Tuning a nanobody against a DUF3127 domain-containing protein

The starting design was a nanobody (VHH) with this sequence: EVQLVESGGGLVQAGGSLRLSCAASGFTVSDDDMGWYRQAPGKQRVVVASIDINGNIYYANSVKGRFTISRDNAKNTVYLQMNSLKPEDTAVYYCARFNWDGGKYEVSWGQGTQVTVSS

Its target was a DUF3127 domain-containing protein from candidate bacterial phyla: MNYQGIVKFIGQKESIADGVDKQTIVLEENTDREFKGSLAVDFFRDKIQLLENVKVGDMVTVHLNTRCNESKNQPGRYFNSITCWRIESGAQSAPAQGSNDDLPF

A model of the two together, with the target as the first chain:
């Protein structure tokens, strides 16, 4: 699954365990509609390096893994996980294309 | 209940090889991102290798070309083949499971297995 949008917010890196970090960004739809949808996308572990050259205002396409789990403590409550494994810059079409395509895999 | 049990550590001479195993129970290893981390005395725990649910593999630069992560879904086990071992590889090696549960990313760790590489 992918999503295209404009970077609205870049969160700070968070430690979630010893040696394991997460960073969240928010993307906003690039449409002419008055009310624009948005999506929070998590970058986990080594995927955080994909954000090195990403700035607020950039148009990007993110390739996502999506997952849903029911809360063990609150039956009937479901939580989405939306994580990025590949990012492509739409705003960098001329000079910087390819800088974000190097995945460690 | 989730359990991760590492095995295969020990003492080996430099240039030698070891294969670490992480036997998992309480979940299926192909359903979650899995990894190997290591921690030397007085140092931070750091990634060695990981494999995601799509089969994409990451290696730390210090181990590329020497170490190989793999999964055996029939045995519900993750492996780390370690070749051309160096004294710098001496550490406790931890199996890690990365899961989503109730609105949180969680990390489950095994108890670790000691690898000691003598010069």
């Amino acid at each position: 699954m992918n999503y295209q949008g404009i970077v609205k917010f870049i969160g700070q890196k968070e430690s979630i365990a010893d040696g394991v970090d997460k960073q969240t960004i928010v993307l906003e739809e690039n449409t002419d509609r008055e009310f624009k949808g948005s999506l929070a996308v998590d970058f986990f572990r080594d995927k955080i390096q994909l954000l090195e050259n990403v700035k607020v205002g950039d148009m990007v396409t993110v390739h996502l893994n999506t997952r849903c789990n029911e809360s063990k403590n609150q039956p009937g409550r479901y939580f989405n996980s939306i994580t990025c494994w590949r990012i492509e810059s739409g705003a960098q079409s001329a000079p910087a294309q390819g800088s974000n395509d190097d995945l460690p895999f | 209940e989730v359990q991760l049990v590492e095995s295969g550590g020990g003492l080996v001479q430099a240039g030698g090889s070891l294969r670490l195993s992480c036997a998992a129970s309480g979940f299926t290893v192909s359903d979650d991102d899995m990894g190997w981390y290591r921690q030397a005395p007085g140092k931070q725990r750091v990634v060695v290798a990981s494999i995601d649910i799509n089969g994409n593999i990451y290696y730390a630069n210090s181990v590329k070309g020497r170490f190989t992560i793999s999964r055996d879904n029939a045995k519900n086990t993750v492996y780390l083949q370690m070749n051309s071992l160096k004294p710098e590889d001496t550490a406790v090696y931890y199996c890690a499971r990365f899961n989503w549960d109730g609105g949180k990313y969680e990390v489950s760790w095994g108890q670790g297995t000691q690898v000691t590489v003598s010069s």

Every structure and outcome here reflects a computed view of the interface, and none was measured in a lab. Residues are numbered sequentially along each chain, without an antibody scheme.

The nanobody sat mostly against the target's strands. Its D32, D33, D52 and D101 formed salt bridges with target R67, R45, K47 and K72, respectively. In CDR3, F98 lay against target V20 and R45, W100 against target N69, F79, N80 and S81, and Y105 against target I16 and F44. The framework also took part: Y37 and W109 covered target V20, and the binder's own R45 paired with target D18.

1. Computationally, the binder carrying Y to F at position 58 bound less well than the starting design. This CDR2 tyrosine had rested against target D46, and the replacement removed only its hydroxyl. The variant could not be placed reliably, so the contacts did not explain the drop.

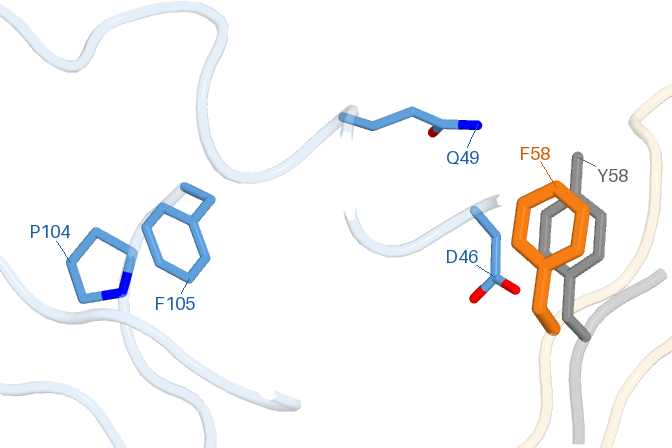
Y to F at binder position 58 near target D46 and Q49, with the old side chain gray, the new one orange and target residues blue. Each close-up shows one of several predicted models, with close polar atoms joined by dashes; the description keeps to bonds found in a majority of the models.

2. With F to E at position 98, the prediction was looser binding. The CDR3 ring had lain against target V20 and R45, and no dependable binding mode emerged without it. Glutamate can pair with arginine, but it was probably a poor cover for the nonpolar valine.

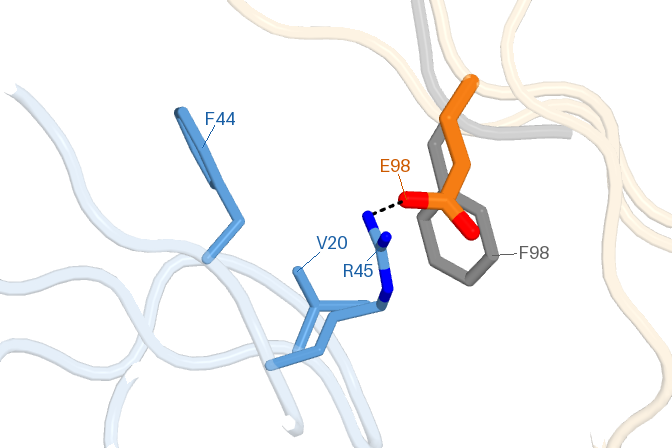
F to E at binder position 98, with target V20, F44 and R45.

3. Due to F to Y at position 98, the predicted interaction was undermined. The ring remained, yet the binder's placement became uncertain. The site beside target V20 and R45 may have offered neither room nor a partner for the added hydroxyl.

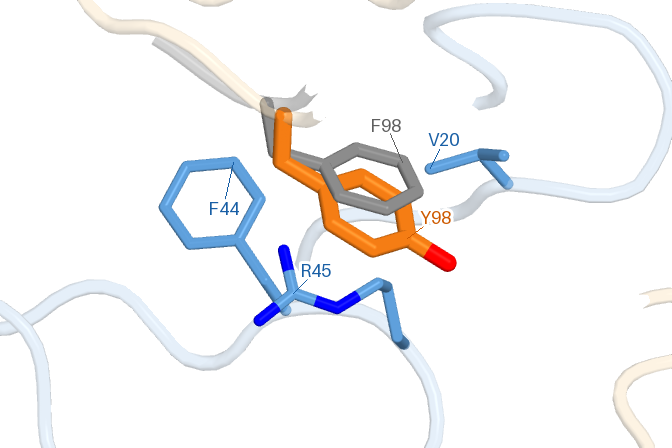
F to Y at binder position 98, beside target V20, F44 and R45.

4. The variant with N to I at position 56 gained predicted affinity. In CDR2, asparagine had only grazed target W85, whereas isoleucine packed against it, and a less polar side chain plausibly suited that aromatic neighborhood. Elsewhere, binder D52 added packing on target K47, and binder W100 traded target N80 for F44 and T83. This became the best design so far and the base for the variants that followed.

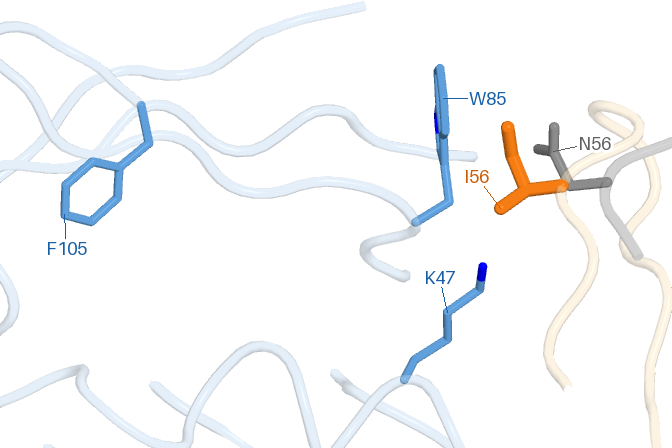
N to I at binder position 56, with target K47 and W85.

5. Computationally, the binder carrying Y to K at position 58 bound far less well than the best design so far. The tyrosine had by now been touching target D46 and Q49 and hydrogen bonding to the latter, while the lysine variant found no convincing fit. A flexible, charged chain probably replaced the flat ring poorly, and nearby target K47 may have repelled it.

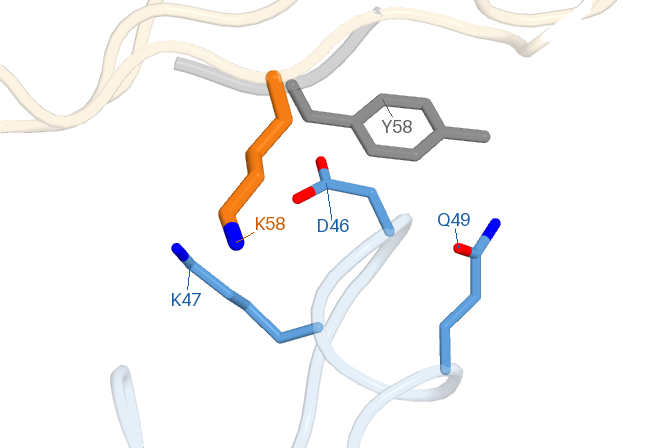
Y to K at binder position 58, laid onto the earlier design's pose, with target D46, K47 and Q49.

6. With G to A at position 103 and Y to S at position 105, predicted binding held about steady. In CDR3, alanine turned a glancing touch on target F79 into packing. Serine kept target F44 but lost the tyrosine's contact with target I16 and its hydrogen bond to target R45. Binder W100 picked up target I16 while leaving S81, so gains may have offset losses. Neither replacement was kept.

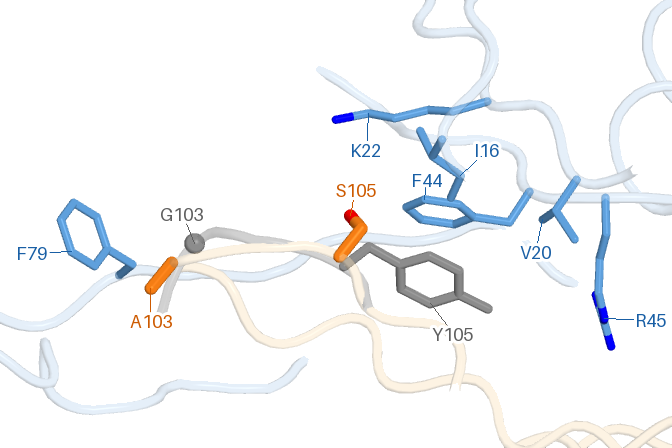
G to A at binder position 103 and Y to S at 105, with target I16, F44, R45 and F79.

7. Due to F to V at position 98, the modelled interaction was severely weakened, and no trustworthy placement remained. Valine is nonpolar but short, and probably could not span target V20 and R45 as the ring had. Hydrophobicity alone seemed insufficient here.

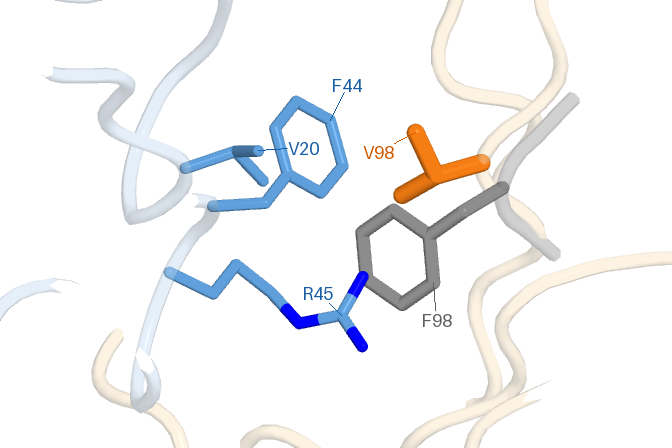
F to V at binder position 98, with target V20, F44 and R45.

8. The variant with D to L at position 52 lost a great deal of predicted affinity. This CDR2 aspartate had packed against target K47 and formed a salt bridge with it. Leucine branches similarly but has no charge, so the missing ion pair was a likely cause, although the complex was too uncertain to inspect.

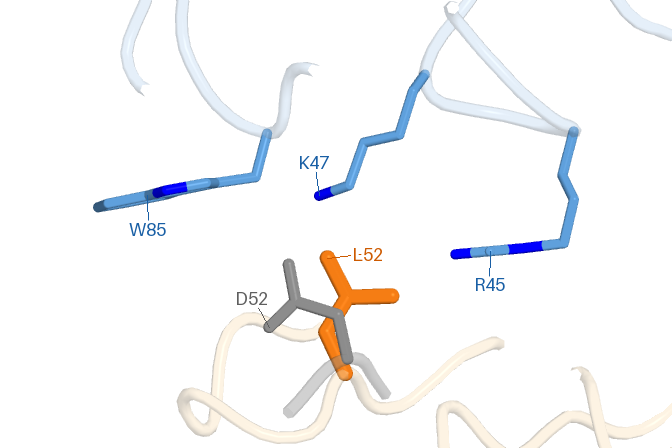
D to L at binder position 52, laid onto the earlier design's pose, with target R45, K47 and W85.

9. Computationally, the binder carrying I to E at position 53 compared unfavorably with the best design so far. Glutamate kept this CDR2 position's packing on target N65 and added a salt bridge to target R67, so the contacts did not account for the loss. Perhaps, with binder D32 already serving that arginine, another acid did not repay the cost of shedding water.

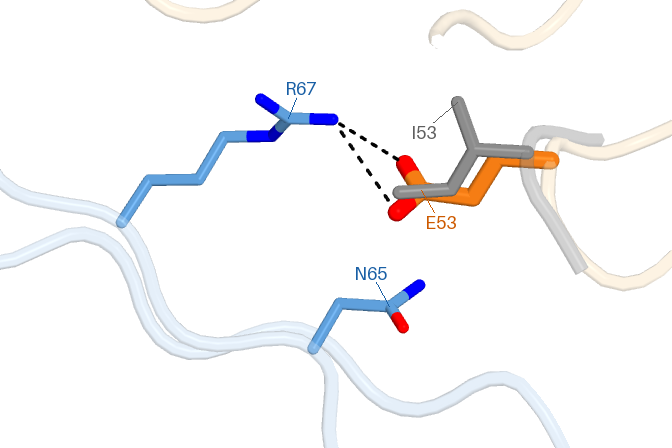
I to E at binder position 53, with target N65 and R67.

10. With S to M at position 50 and N to I at position 54, the prediction was much looser binding. In CDR2, the serine had hydrogen bonded to target D46, and the asparagine had bonded to target N65 while leaning on W85. The variant had no reliable pose. Neither nonpolar side chain could be expected to preserve those bonds, but the blame could not be divided between them.

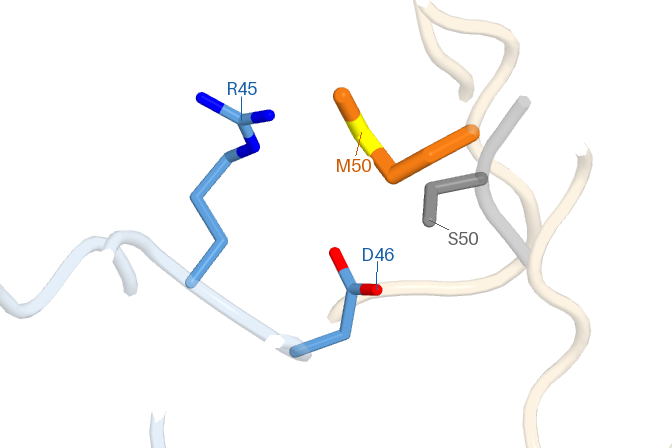
S to M at binder position 50, with target R45 and D46.

11. After I to Y at position 56, the predicted interaction was essentially undisturbed. Tyrosine gave up the packing on target W85 and only brushed target K47, while binder D101 stopped packing on target K72. This suggested that the position did not depend strictly on its contact with the tryptophan. Isoleucine stayed in the design.

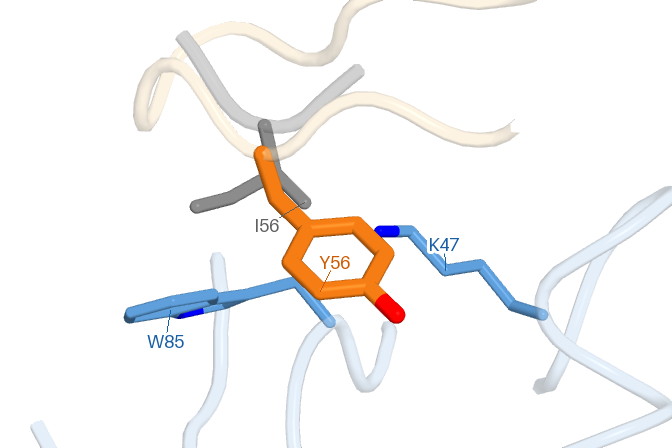
I to Y at binder position 56, with target K47 and W85.

12. The variant with Y to F at position 58 and W to F at position 100 gained predicted affinity. Binder F58 still rested on target D46 and Q49, without the hydrogen bond. The smaller ring at position 100 kept target N69 and S81, left F44 and T83, and reached F79 and N80. Binder F98 now touched target F44, while binder Y105 met target K22 and swapped its hydrogen bond to target R45 for one to D42. Trimming the tryptophan may have let the neighboring rings settle, but that replacement was never tested alone, and F58 alone had hurt in the starting background. Both were carried forward in the new best design so far.

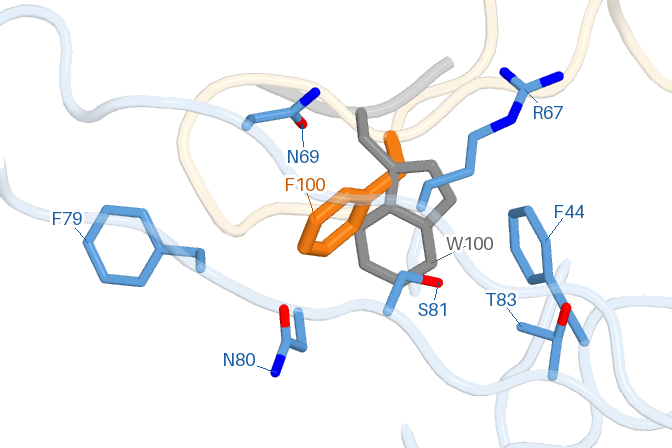
W to F at binder position 100, with target F44, N69, F79, N80, S81 and T83.

13. Computationally, the binder carrying F to Y at position 98 bound far less well than this updated design. Tyrosine touched the same target residues, V20, F44 and R45, so no lost contact explained it. Burying a hydroxyl among largely nonpolar groups was a plausible cost.

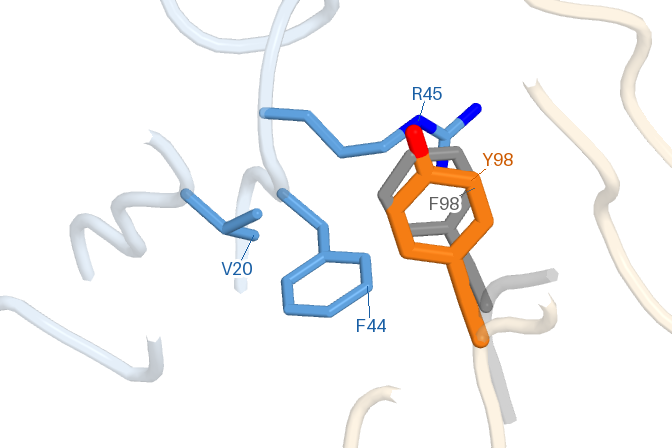
F to Y at binder position 98, among target V20, F44 and R45.

14. With Y to S at position 105, predicted binding became much looser. The tyrosine had spread across target I16, K22, D42, F44, S81 and T83, hydrogen bonding to D42 and S81. Serine reached only target F44, and binder F58 and F98 lost target Q49 and F44, respectively. Variant 6 may have tolerated this replacement because the tyrosine did less then, or because binder A103 or W100 compensated.

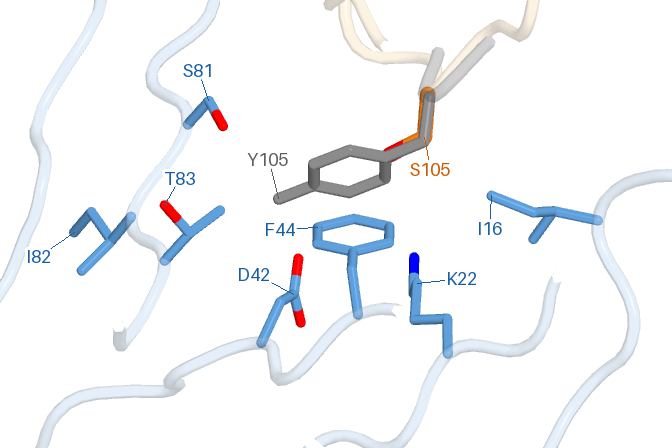
Y to S at binder position 105, with target I16, K22, D42, F44, S81 and T83.

15. Due to S to Y at position 50 and D to L at position 52, the modelled interaction was badly undermined. Tyrosine kept a hydrogen bond to target D46 but exchanged the one to target R45 for packing, as binder D33 stopped packing there. Leucine lost the salt bridge to target K47 and scarcely reached target N65. Since leucine alone had been very costly in variant 8, the tyrosine's own effect remained unclear.

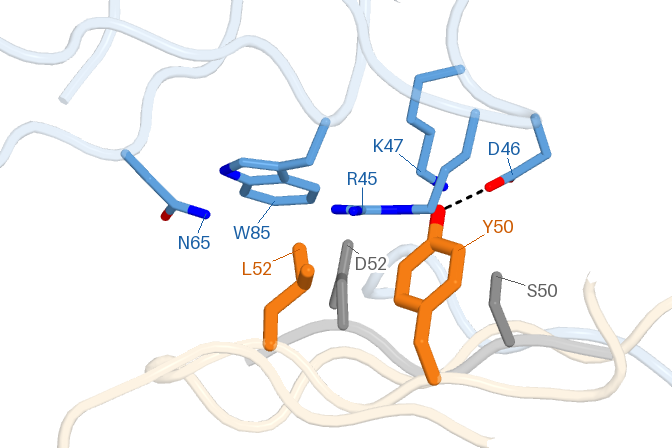
S to Y at binder position 50 and D to L at 52, with target R45, D46, K47 and N65.

16. The variant with D to W at position 101 roughly kept its predicted affinity. This CDR3 position retained its backbone hydrogen bond to target N69, and packing on target K72 replaced the salt bridge. An indole can lie favorably along a lysine, which may have made the trade even. The replacement was not kept.

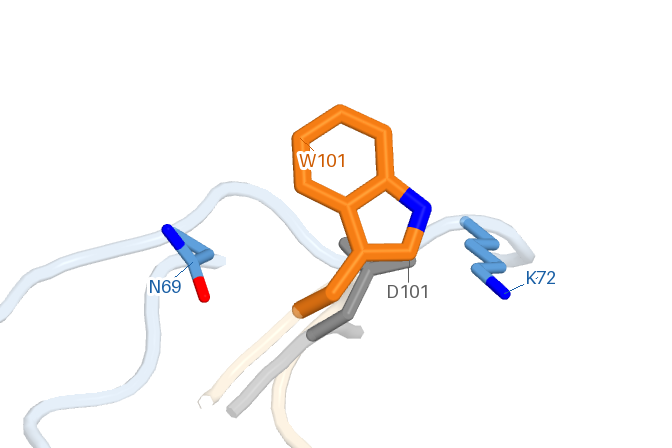
D to W at binder position 101, with target N69 and K72.

The best design overall was variant 12, carrying N to I at position 56, Y to F at position 58 and W to F at position 100. It was predicted to bind far better than the start, with moderate confidence in the modelled interface.

Its sequence was: EVQLVESGGGLVQAGGSLRLSCAASGFTVSDDDMGWYRQAPGKQRVVVASIDINGIIFYANSVKGRFTISRDNAKNTVYLQMNSLKPEDTAVYYCARFNFDGGKYEVSWGQGTQVTVSS

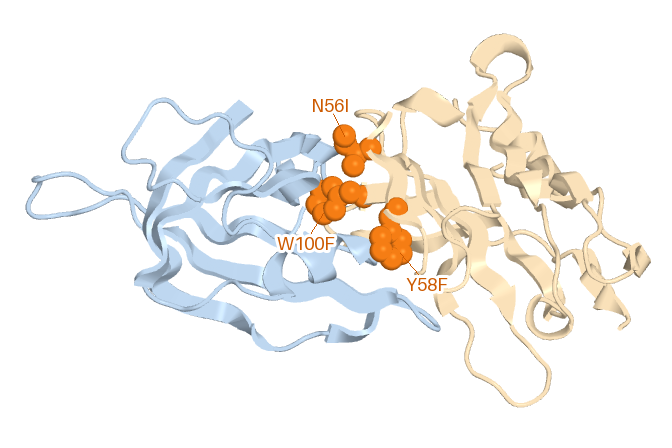
The final complex, with the target pale blue, the binder pale orange and side chains that differ from the start as orange spheres.

For this target, the predictions favored well-fitted aromatic rings in CDR3: phenylalanine at 98 against target V20, F44 and R45, tyrosine at 105 across the strands around target D42 and F44, and phenylalanine at 100 near target F79, introduced together with phenylalanine at 58. In CDR2, they favored aspartate at 52 facing target K47, isoleucine or tyrosine over asparagine at 56, and probably small hydrogen-bonding side chains at 50 and 54, which were changed only in paired replacements. Position 101 accepted either aspartate or tryptophan. The CDR1 acids and the framework contacts with target D18 and V20 were still present at the end but were never varied.

The predictions argued against charge, a hydroxyl or a short side chain at binder position 98, and against leucine at 52, glutamate at 53 and lysine at 58. They also disfavored shrinking binder Y105 once it lay broadly across the target's strands.